Interviewer: The target is the HicB-like antitoxin of toxin-antitoxin system domain-containing protein from Methylomicrobium.

Target sequence: MRYLAIIEPAHNGFTAYSPDLPVCSVNSLTEEKAAEALKEALKRHIKKMKQGGLETPQSYCKTTVIEITF

Starting antibody Fv: VH: QVQLQQWGAGLLKPSETLSLTCAVYGVSSKKPAVYWIRQPPGKGLEWIGEIYNYATTTYNPSLKSRVTISVDTSKNQFSLKLSSVTAADTAVYYCARYEYERRPRGYSLEYIWGQGTMVTVSS VL: DIQMTQSPSSLSASVGDRVTITCRASQSIYNELNWYQQKPGKAPKLLIYAASRLSSGVPSRFSGSGSGTDFTLTISSLQPEDFATYYCQQDYETPWTFGQGTKLEIK

The two are predicted to dock like this:
Amino acid sequence: MRYLAIIEPAHNGFTAYSPDLPVCSVNSLTEEKAAEALKEALKRHIKKMKQGGLETPQSYCKTTVIEITF
Amino acid sequence: QVQLQQWGAGLLKPSETLSLTCAVYGVSSKKPAVYWIRQPPGKGLEWIGEIYNYATTTYNPSLKSRVTISVDTSKNQFSLKLSSVTAADTAVYYCARYEYERRPRGYSLEYIWGQGTMVTVSS
Amino acid sequence: DIQMTQSPSSLSASVGDRVTITCRASQSIYNELNWYQQKPGKAPKLLIYAASRLSSGVPSRFSGSGSGTDFTLTISSLQPEDFATYYCQQDYETPWTFGQGTKLEIK
């Protein structure tokens, strides 16, 4: 199962989250560590959802690049 | 709207078995999960255990030998039993669950608690 | 078991004050930390989940921050109805554990 990850600069490193499950927000000093921490958070929250009797969240978010000319 | 209502006997003698029930209403999940927490008067909170998938239980090691959590699957009614009670088991007992709610931007997490049942163990 | 240590155990503050309560986990729990408010005779009420996300219906003067082992609950402008005991709680692994509580008294 694949989820879109957003990694953005933060005060003390980087924040990573998925728009499809934003409760899984994590912070780390590097982009790579933030992505790894997000992966583990997603696995844990999806497990918790399944244990609560809920369906696995769908991956609906997509990316696109919009080029703006002036 | 998820709601939890709980009931059971509130006064016990030492060595008796505590028995509480928690009814879960308004869930969209196929097999809702419930956990139990207790709070002795004037003290902090202790997680007792959980049941999910109508069968799988996990208990706090401190209570594991005396605790049983079960479910009546036809009514979504969850039971807590704690055997061989002593005065140390005097507490308010809560049932609770977490719920992921779909939002326009993913999911939010809710923790929903029952109203609490005071259980007093006397001599 | 993951131990949760809150500081301070109690504090007094005036209406309008900024109040900060901290919580430390004995190991990393990532962002899987919740904050509760409890008034006498009532069940705990969720304020903050996932370290920093505000629960529905909770006033914006409440905020949470932190990740890993160190977490903070902040009330930006204390109100009279904020008199209560506050608990942090980890939901990272079972048994889920709570801090010992912080009693907030309004001067």

Designer: All structures and changes in binding discussed here are computed predictions, with no measurement to confirm them.

Interviewer: We number sequentially along each chain, heavy (HC) and light (LC). What happens in the first round, with HC R97Y and HC Y111E?

Designer: The pair ranks worse than the start. Both sit in CDR-H3, where HC R97 hydrogen-bonds to the backbone of target G52 and HC Y111 grazes target K48. Tyrosine may fail to replace arginine's long reach, but the variant has no reliable modelled placement, and I can't separate the two mutations.

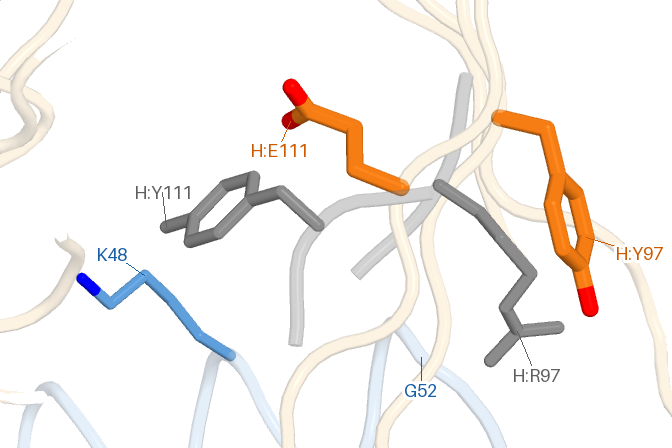
HC R97Y and HC Y111E near target K48 and G52, with old side chains gray, new ones orange and target residues blue. Each close-up shows one of several predicted models, with close polar atoms joined by dashes; a bond that most other predictions lack is treated as absent in the text.

Interviewer: What about LC R53Y, in CDR-L2?

Designer: It is predicted to be harmful. LC R53 lies against target loop residues P22 and V23 and hydrogen-bonds to the P22 backbone. Where the tyrosine would sit is uncertain, but that bond may matter in the starting arrangement.

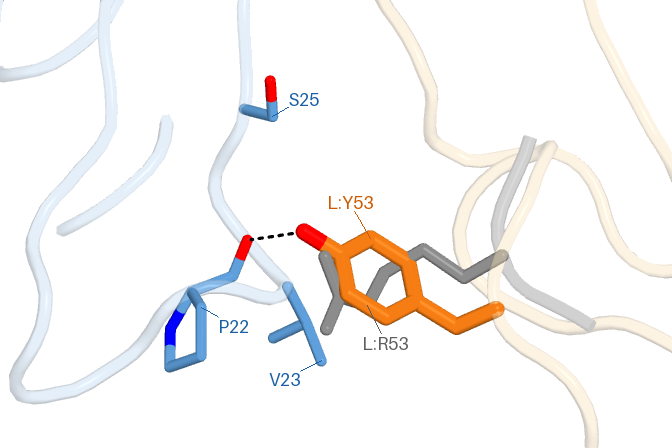
LC R53Y beside target P22, V23 and S25.

Interviewer: And HC Y98R with LC D91L?

Designer: Predicted binding is reduced. HC Y98, in CDR-H3, rests against target K48 and G52 and hydrogen-bonds to the K48 backbone. LC D91, in CDR-L3, holds the same lysine through a salt bridge and a backbone hydrogen bond. No dependable pose emerges, though removing an acid and adding a positive charge near a lysine is plausibly unfavorable.

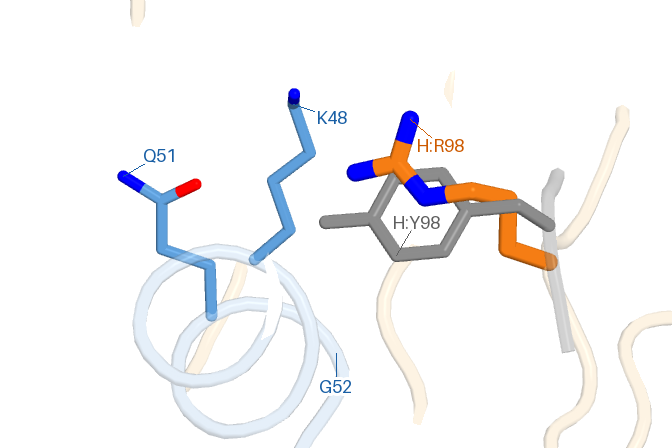
HC Y98R with target K48, Q51 and G52.

Interviewer: How do HC R97V and HC L109F fare, both in CDR-H3?

Designer: They underperform in silico. Valine's side chain cannot make the arginine's hydrogen bond to target G52, and phenylalanine adds bulk where HC L109 only brushes target V23. Either could be responsible, and the complex is too uncertain to tell.

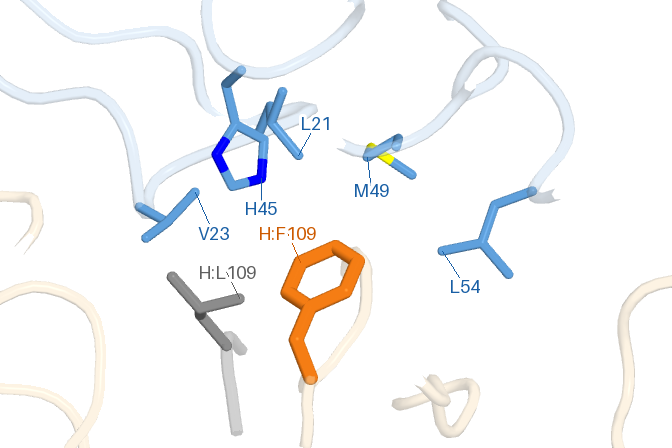
HC L109F with target L21, V23, H45, M49 and L54.

Interviewer: What comes of HC Y52R with LC D91N?

Designer: This ranks worse, so the start remains the running best. HC Y52, in CDR-H2, leans on target Q51, and arginine replaces its ring with a flexible, charged chain. LC N91 keeps roughly the aspartate's shape but lacks the charge that pairs with target K48. Both are possible costs, with no trustworthy pose to check them against.

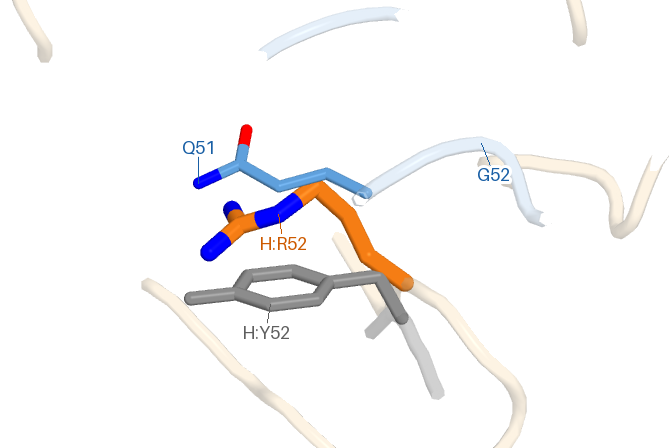
HC Y52R near target Q51 and G52, with the variant laid onto the earlier design's pose.

Interviewer: What does HC Y98P do?

Designer: It ranks far better and becomes the running best. Proline keeps the contact with target G52, gives up the tyrosine's contacts with target K48, and the binder shifts. In CDR-H1, HC P32 now meets target G52, while HC A33 settles against target Q51 with a hydrogen bond between their backbones. The hydrogen bonds from HC R97 to target G52 and HC Y100 to target H45 disappear, as does HC Y107's contact with target P57. My inference is that a compact, rigid residue lets the end of the target helix sit closer to CDR-H1.

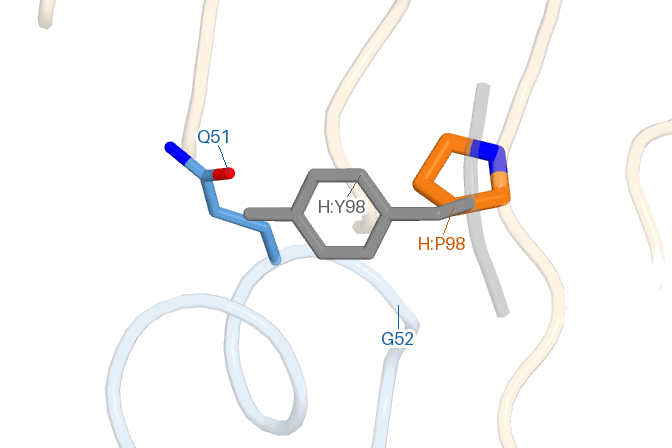
HC Y98P near target Q51 and G52, with the old binder laid onto the new pose.

Interviewer: On that background, what about HC Y100W with LC R53Y?

Designer: Together they are expected to enhance affinity, and both carry forward. In CDR-H3, HC W100 keeps the tyrosine's contacts with target M49, G52 and L54 and its backbone bond to G52. It also reaches target H45 and trades packing against target K48 for a hydrogen bond to its backbone. A broad ring with an NH donor seems suited to this partly hydrophobic patch.

LC 53 touches target V23 with either side chain. The arginine's bond to target P22 is already absent in this pose, which may be why tyrosine is now acceptable. Neither mutation can claim the gain alone.

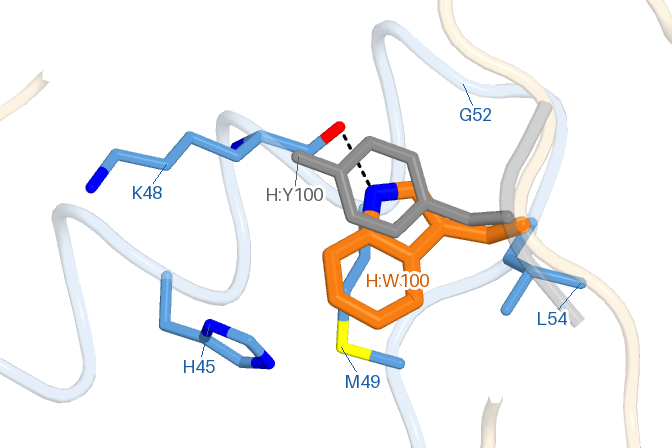
HC Y100W among target H45, K48, M49, G52 and L54.

Interviewer: How does LC Y92E, in CDR-L3, compare?

Designer: Predicted binding is sharply reduced. LC Y92 lies against target R44, on the helix. Glutamate might look like a natural partner for arginine, but the variant cannot be placed with confidence. The position probably benefits more from an aromatic surface than from a negative charge.

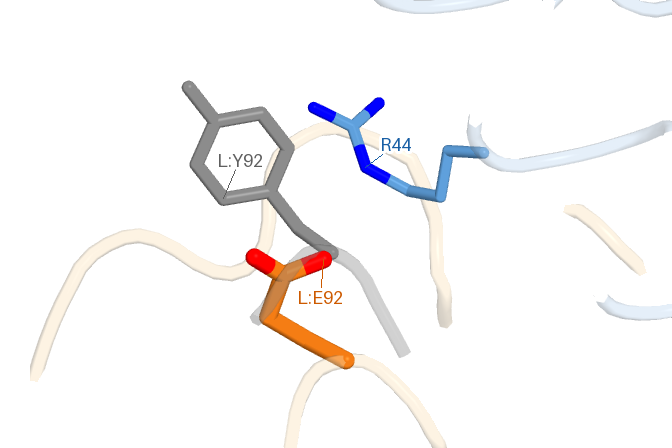
LC Y92E beside target R44.

Interviewer: This round combines HC Y52F and HC E99R. What is the result?

Designer: The pair outperforms the running best in silico, and both mutations are kept. HC F52 covers target K50 and Q51 as the tyrosine does, so the hydroxyl appears dispensable. In CDR-H3, HC E99 skims target G52, whereas arginine finds no lasting partner. Nearby, HC P98 gains packing with target Q51 and HC W100 with target K48, while HC W100 loses its backbone bond to target G52 and HC Y107 leaves target M49. The benefit may come from the loop resettling, but I can't assign it to either mutation.

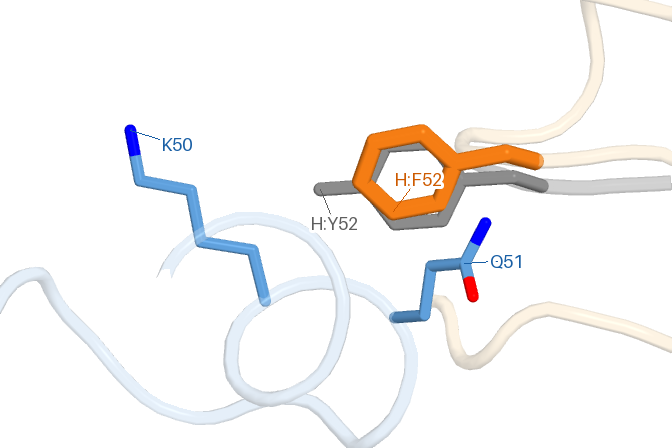
HC Y52F with target K50 and Q51.

Interviewer: And HC S108P, in CDR-H3?

Designer: It ranks far worse. Neither serine nor proline consistently touches the target. The variant even gains a salt bridge from HC K30 to target E55 and contact between HC Y107 and target M49, so the contacts don't explain the result. Proline might strain the loop here.

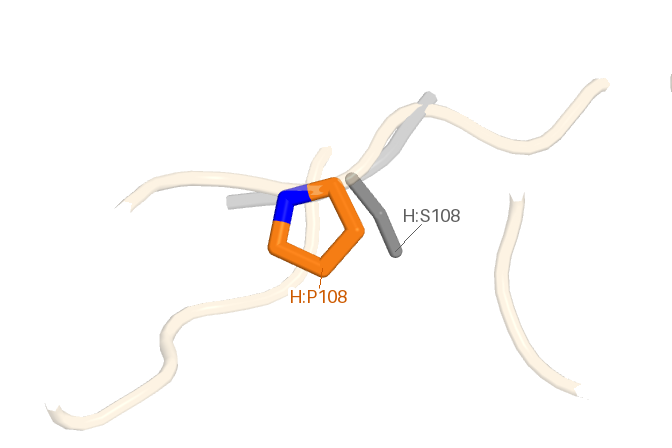
HC S108P, with no target residue close enough to be drawn.

Interviewer: What happens with HC F52Y and LC N31D?

Designer: They are predicted to be very harmful. LC N31, in CDR-L1, hydrogen-bonds to the backbone of target V23, and aspartate lacks its amide donor. Since earlier running bests accommodate HC Y52, I suspect the LC mutation, but it isn't isolated and the variant's pose is unresolved.

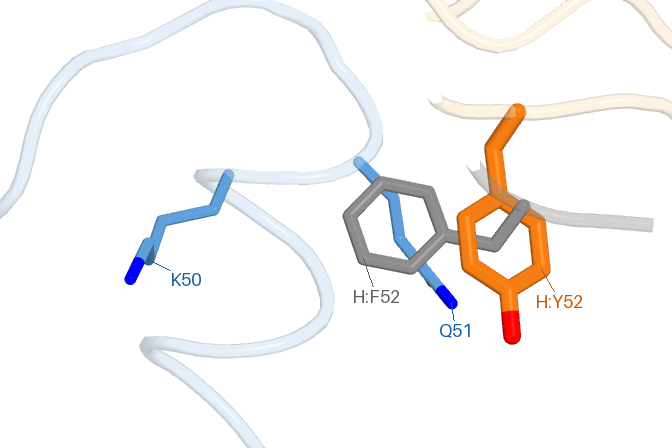
HC F52Y beside target K50 and Q51.

Interviewer: How about HC K30S with LC D91P?

Designer: That combination is expected to reduce affinity greatly. HC K30, in CDR-H1, touches target loop residue G53 and hydrogen-bonds to its backbone, which serine may be too short to reach. Proline at LC 91 removes the charge facing target K48 and constrains a backbone that also bonds to it. Without a credible pose, both explanations stay tentative.

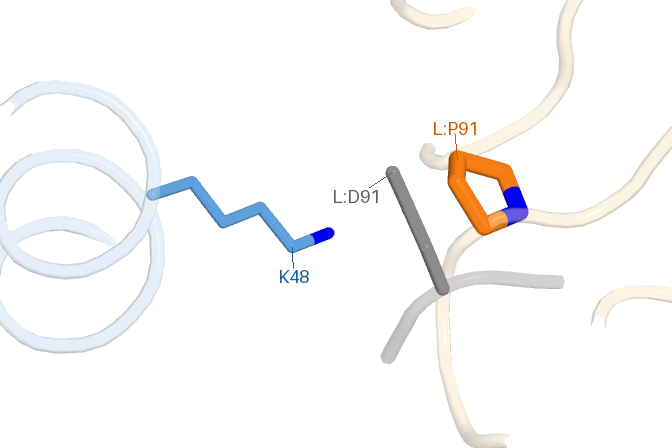
LC D91P next to target K48.

Interviewer: What do HC P32Q and HC A33L do in CDR-H1?

Designer: They rank worse. HC P32 by now only brushes target Q51 and G52, and glutamine brushes just Q51. HC L33 keeps alanine's packing and backbone bond with target Q51. However, HC Y35 and HC E50 lose their hydrogen bonds to that residue, and HC K30 stops packing against target G53, although HC Y107 regains target M49. The larger side chains may crowd the pocket around target Q51.

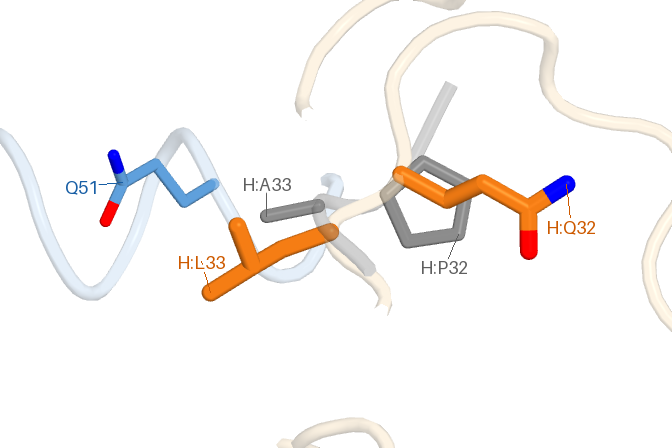
HC A33L and HC P32Q near target Q51.

Interviewer: And HC P32K alone?

Designer: Predicted binding is essentially unchanged, and the running best keeps its proline. Lysine makes fuller contact with target G52 and reaches target G53, but HC K30 loses its own packing there. One contact seems simply to replace another.

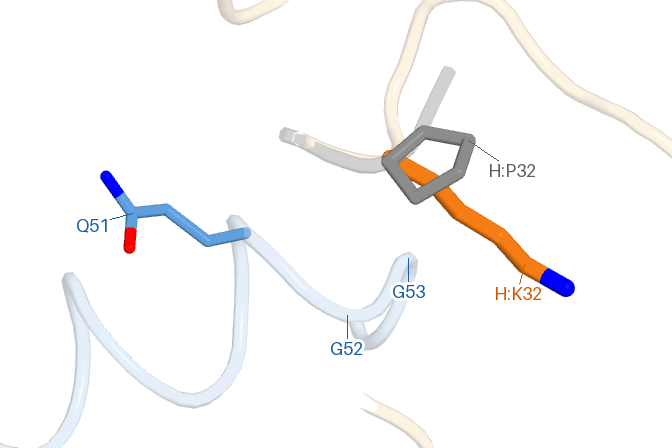
HC P32K with target Q51, G52 and G53.

Interviewer: How does HC Y35W with HC W100Y turn out?

Designer: It underperforms by a wide margin in silico. HC Y35, in CDR-H1, touches and hydrogen-bonds to target Q51, while tryptophan there makes no stable contact. HC P98 also loses target Q51. Tyrosine at HC 100 recovers the backbone bond to target G52 but gives up target H45 and the bond to target K48. New contacts from HC K30 to target E55 and HC Y107 to target M49 apparently don't compensate. Either mutation could contribute.

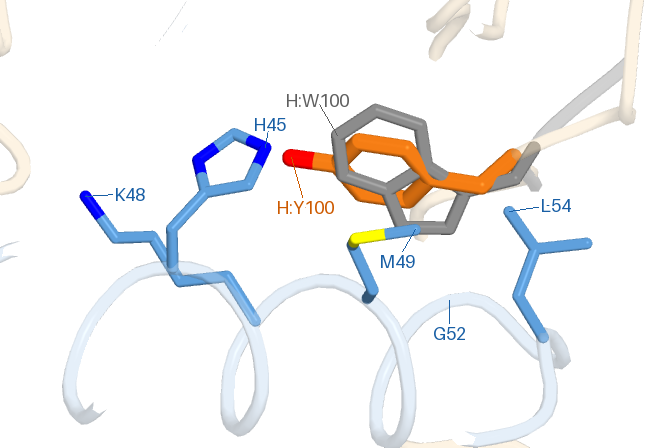
HC W100Y among target H45, K48, M49, G52 and L54.

Interviewer: What about LC D91F?

Designer: It ranks far worse. Phenylalanine puts a bulky, uncharged ring where aspartate forms its salt bridge with target K48, and no convincing complex is modelled. This mutation stands alone, and the paired leucine, asparagine and proline variants also rank below their running bests, so I infer that the charge matters.

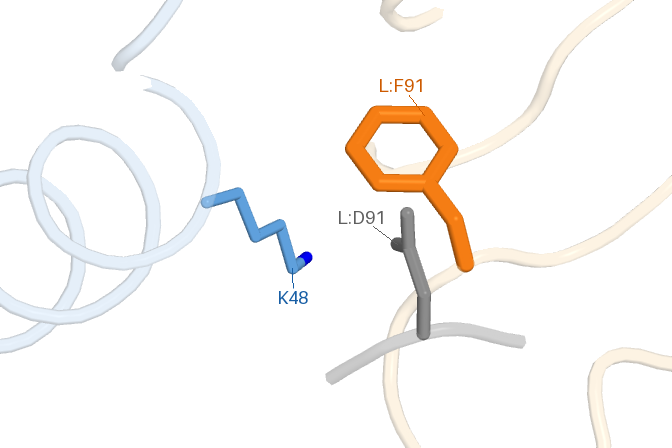
LC D91F beside target K48.

Interviewer: Which design is best overall?

Designer: The one carrying HC Y52F, Y98P, E99R and Y100W, plus LC R53Y. It ranks far better than the start, and its interface is predicted with confidence.

Final sequence: VH: QVQLQQWGAGLLKPSETLSLTCAVYGVSSKKPAVYWIRQPPGKGLEWIGEIFNYATTTYNPSLKSRVTISVDTSKNQFSLKLSSVTAADTAVYYCARPRWERRPRGYSLEYIWGQGTMVTVSS VL: DIQMTQSPSSLSASVGDRVTITCRASQSIYNELNWYQQKPGKAPKLLIYAASYLSSGVPSRFSGSGSGTDFTLTISSLQPEDFATYYCQQDYETPWTFGQGTKLEIK

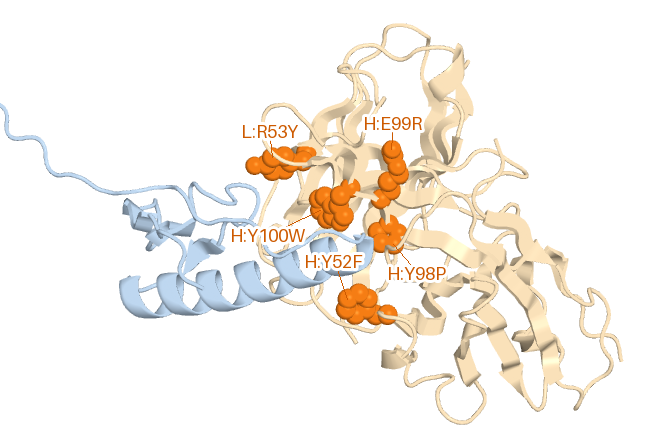
The whole final complex, with the target pale blue, the binder pale orange and side chains that differ from the start as orange spheres.

Interviewer: So what does this target want from a binder?

Designer: The predictions favor a close fit around the target helix from R44 to G52. Its basic residues call for acids: LC D91 pairs with target K48, and LC E32 with target R44 and K48, while aromatic LC Y92 covers target R44. Target Q51 is held by hydrogen bonds from HC Y35, HC E50 and the backbone of small HC A33, with the HC F52 ring alongside.

Compact proline at HC 98 is the clearest single gain. Near it, the predictions favor a large aromatic at HC 100, spanning target H45, M49 and L54. At the edges, HC K30 reaches target G53, HC Y107 meets target L54, LC Y30 covers target V26 and A37, and LC N31 and Y53 engage target V23.

They disfavor removing the acid at LC 91, swapping the LC 92 ring for glutamate, and putting proline at HC 108. Less certainly, since those mutations come in pairs, they also disfavor extra bulk at HC 33 or 35 and an acid at LC 31.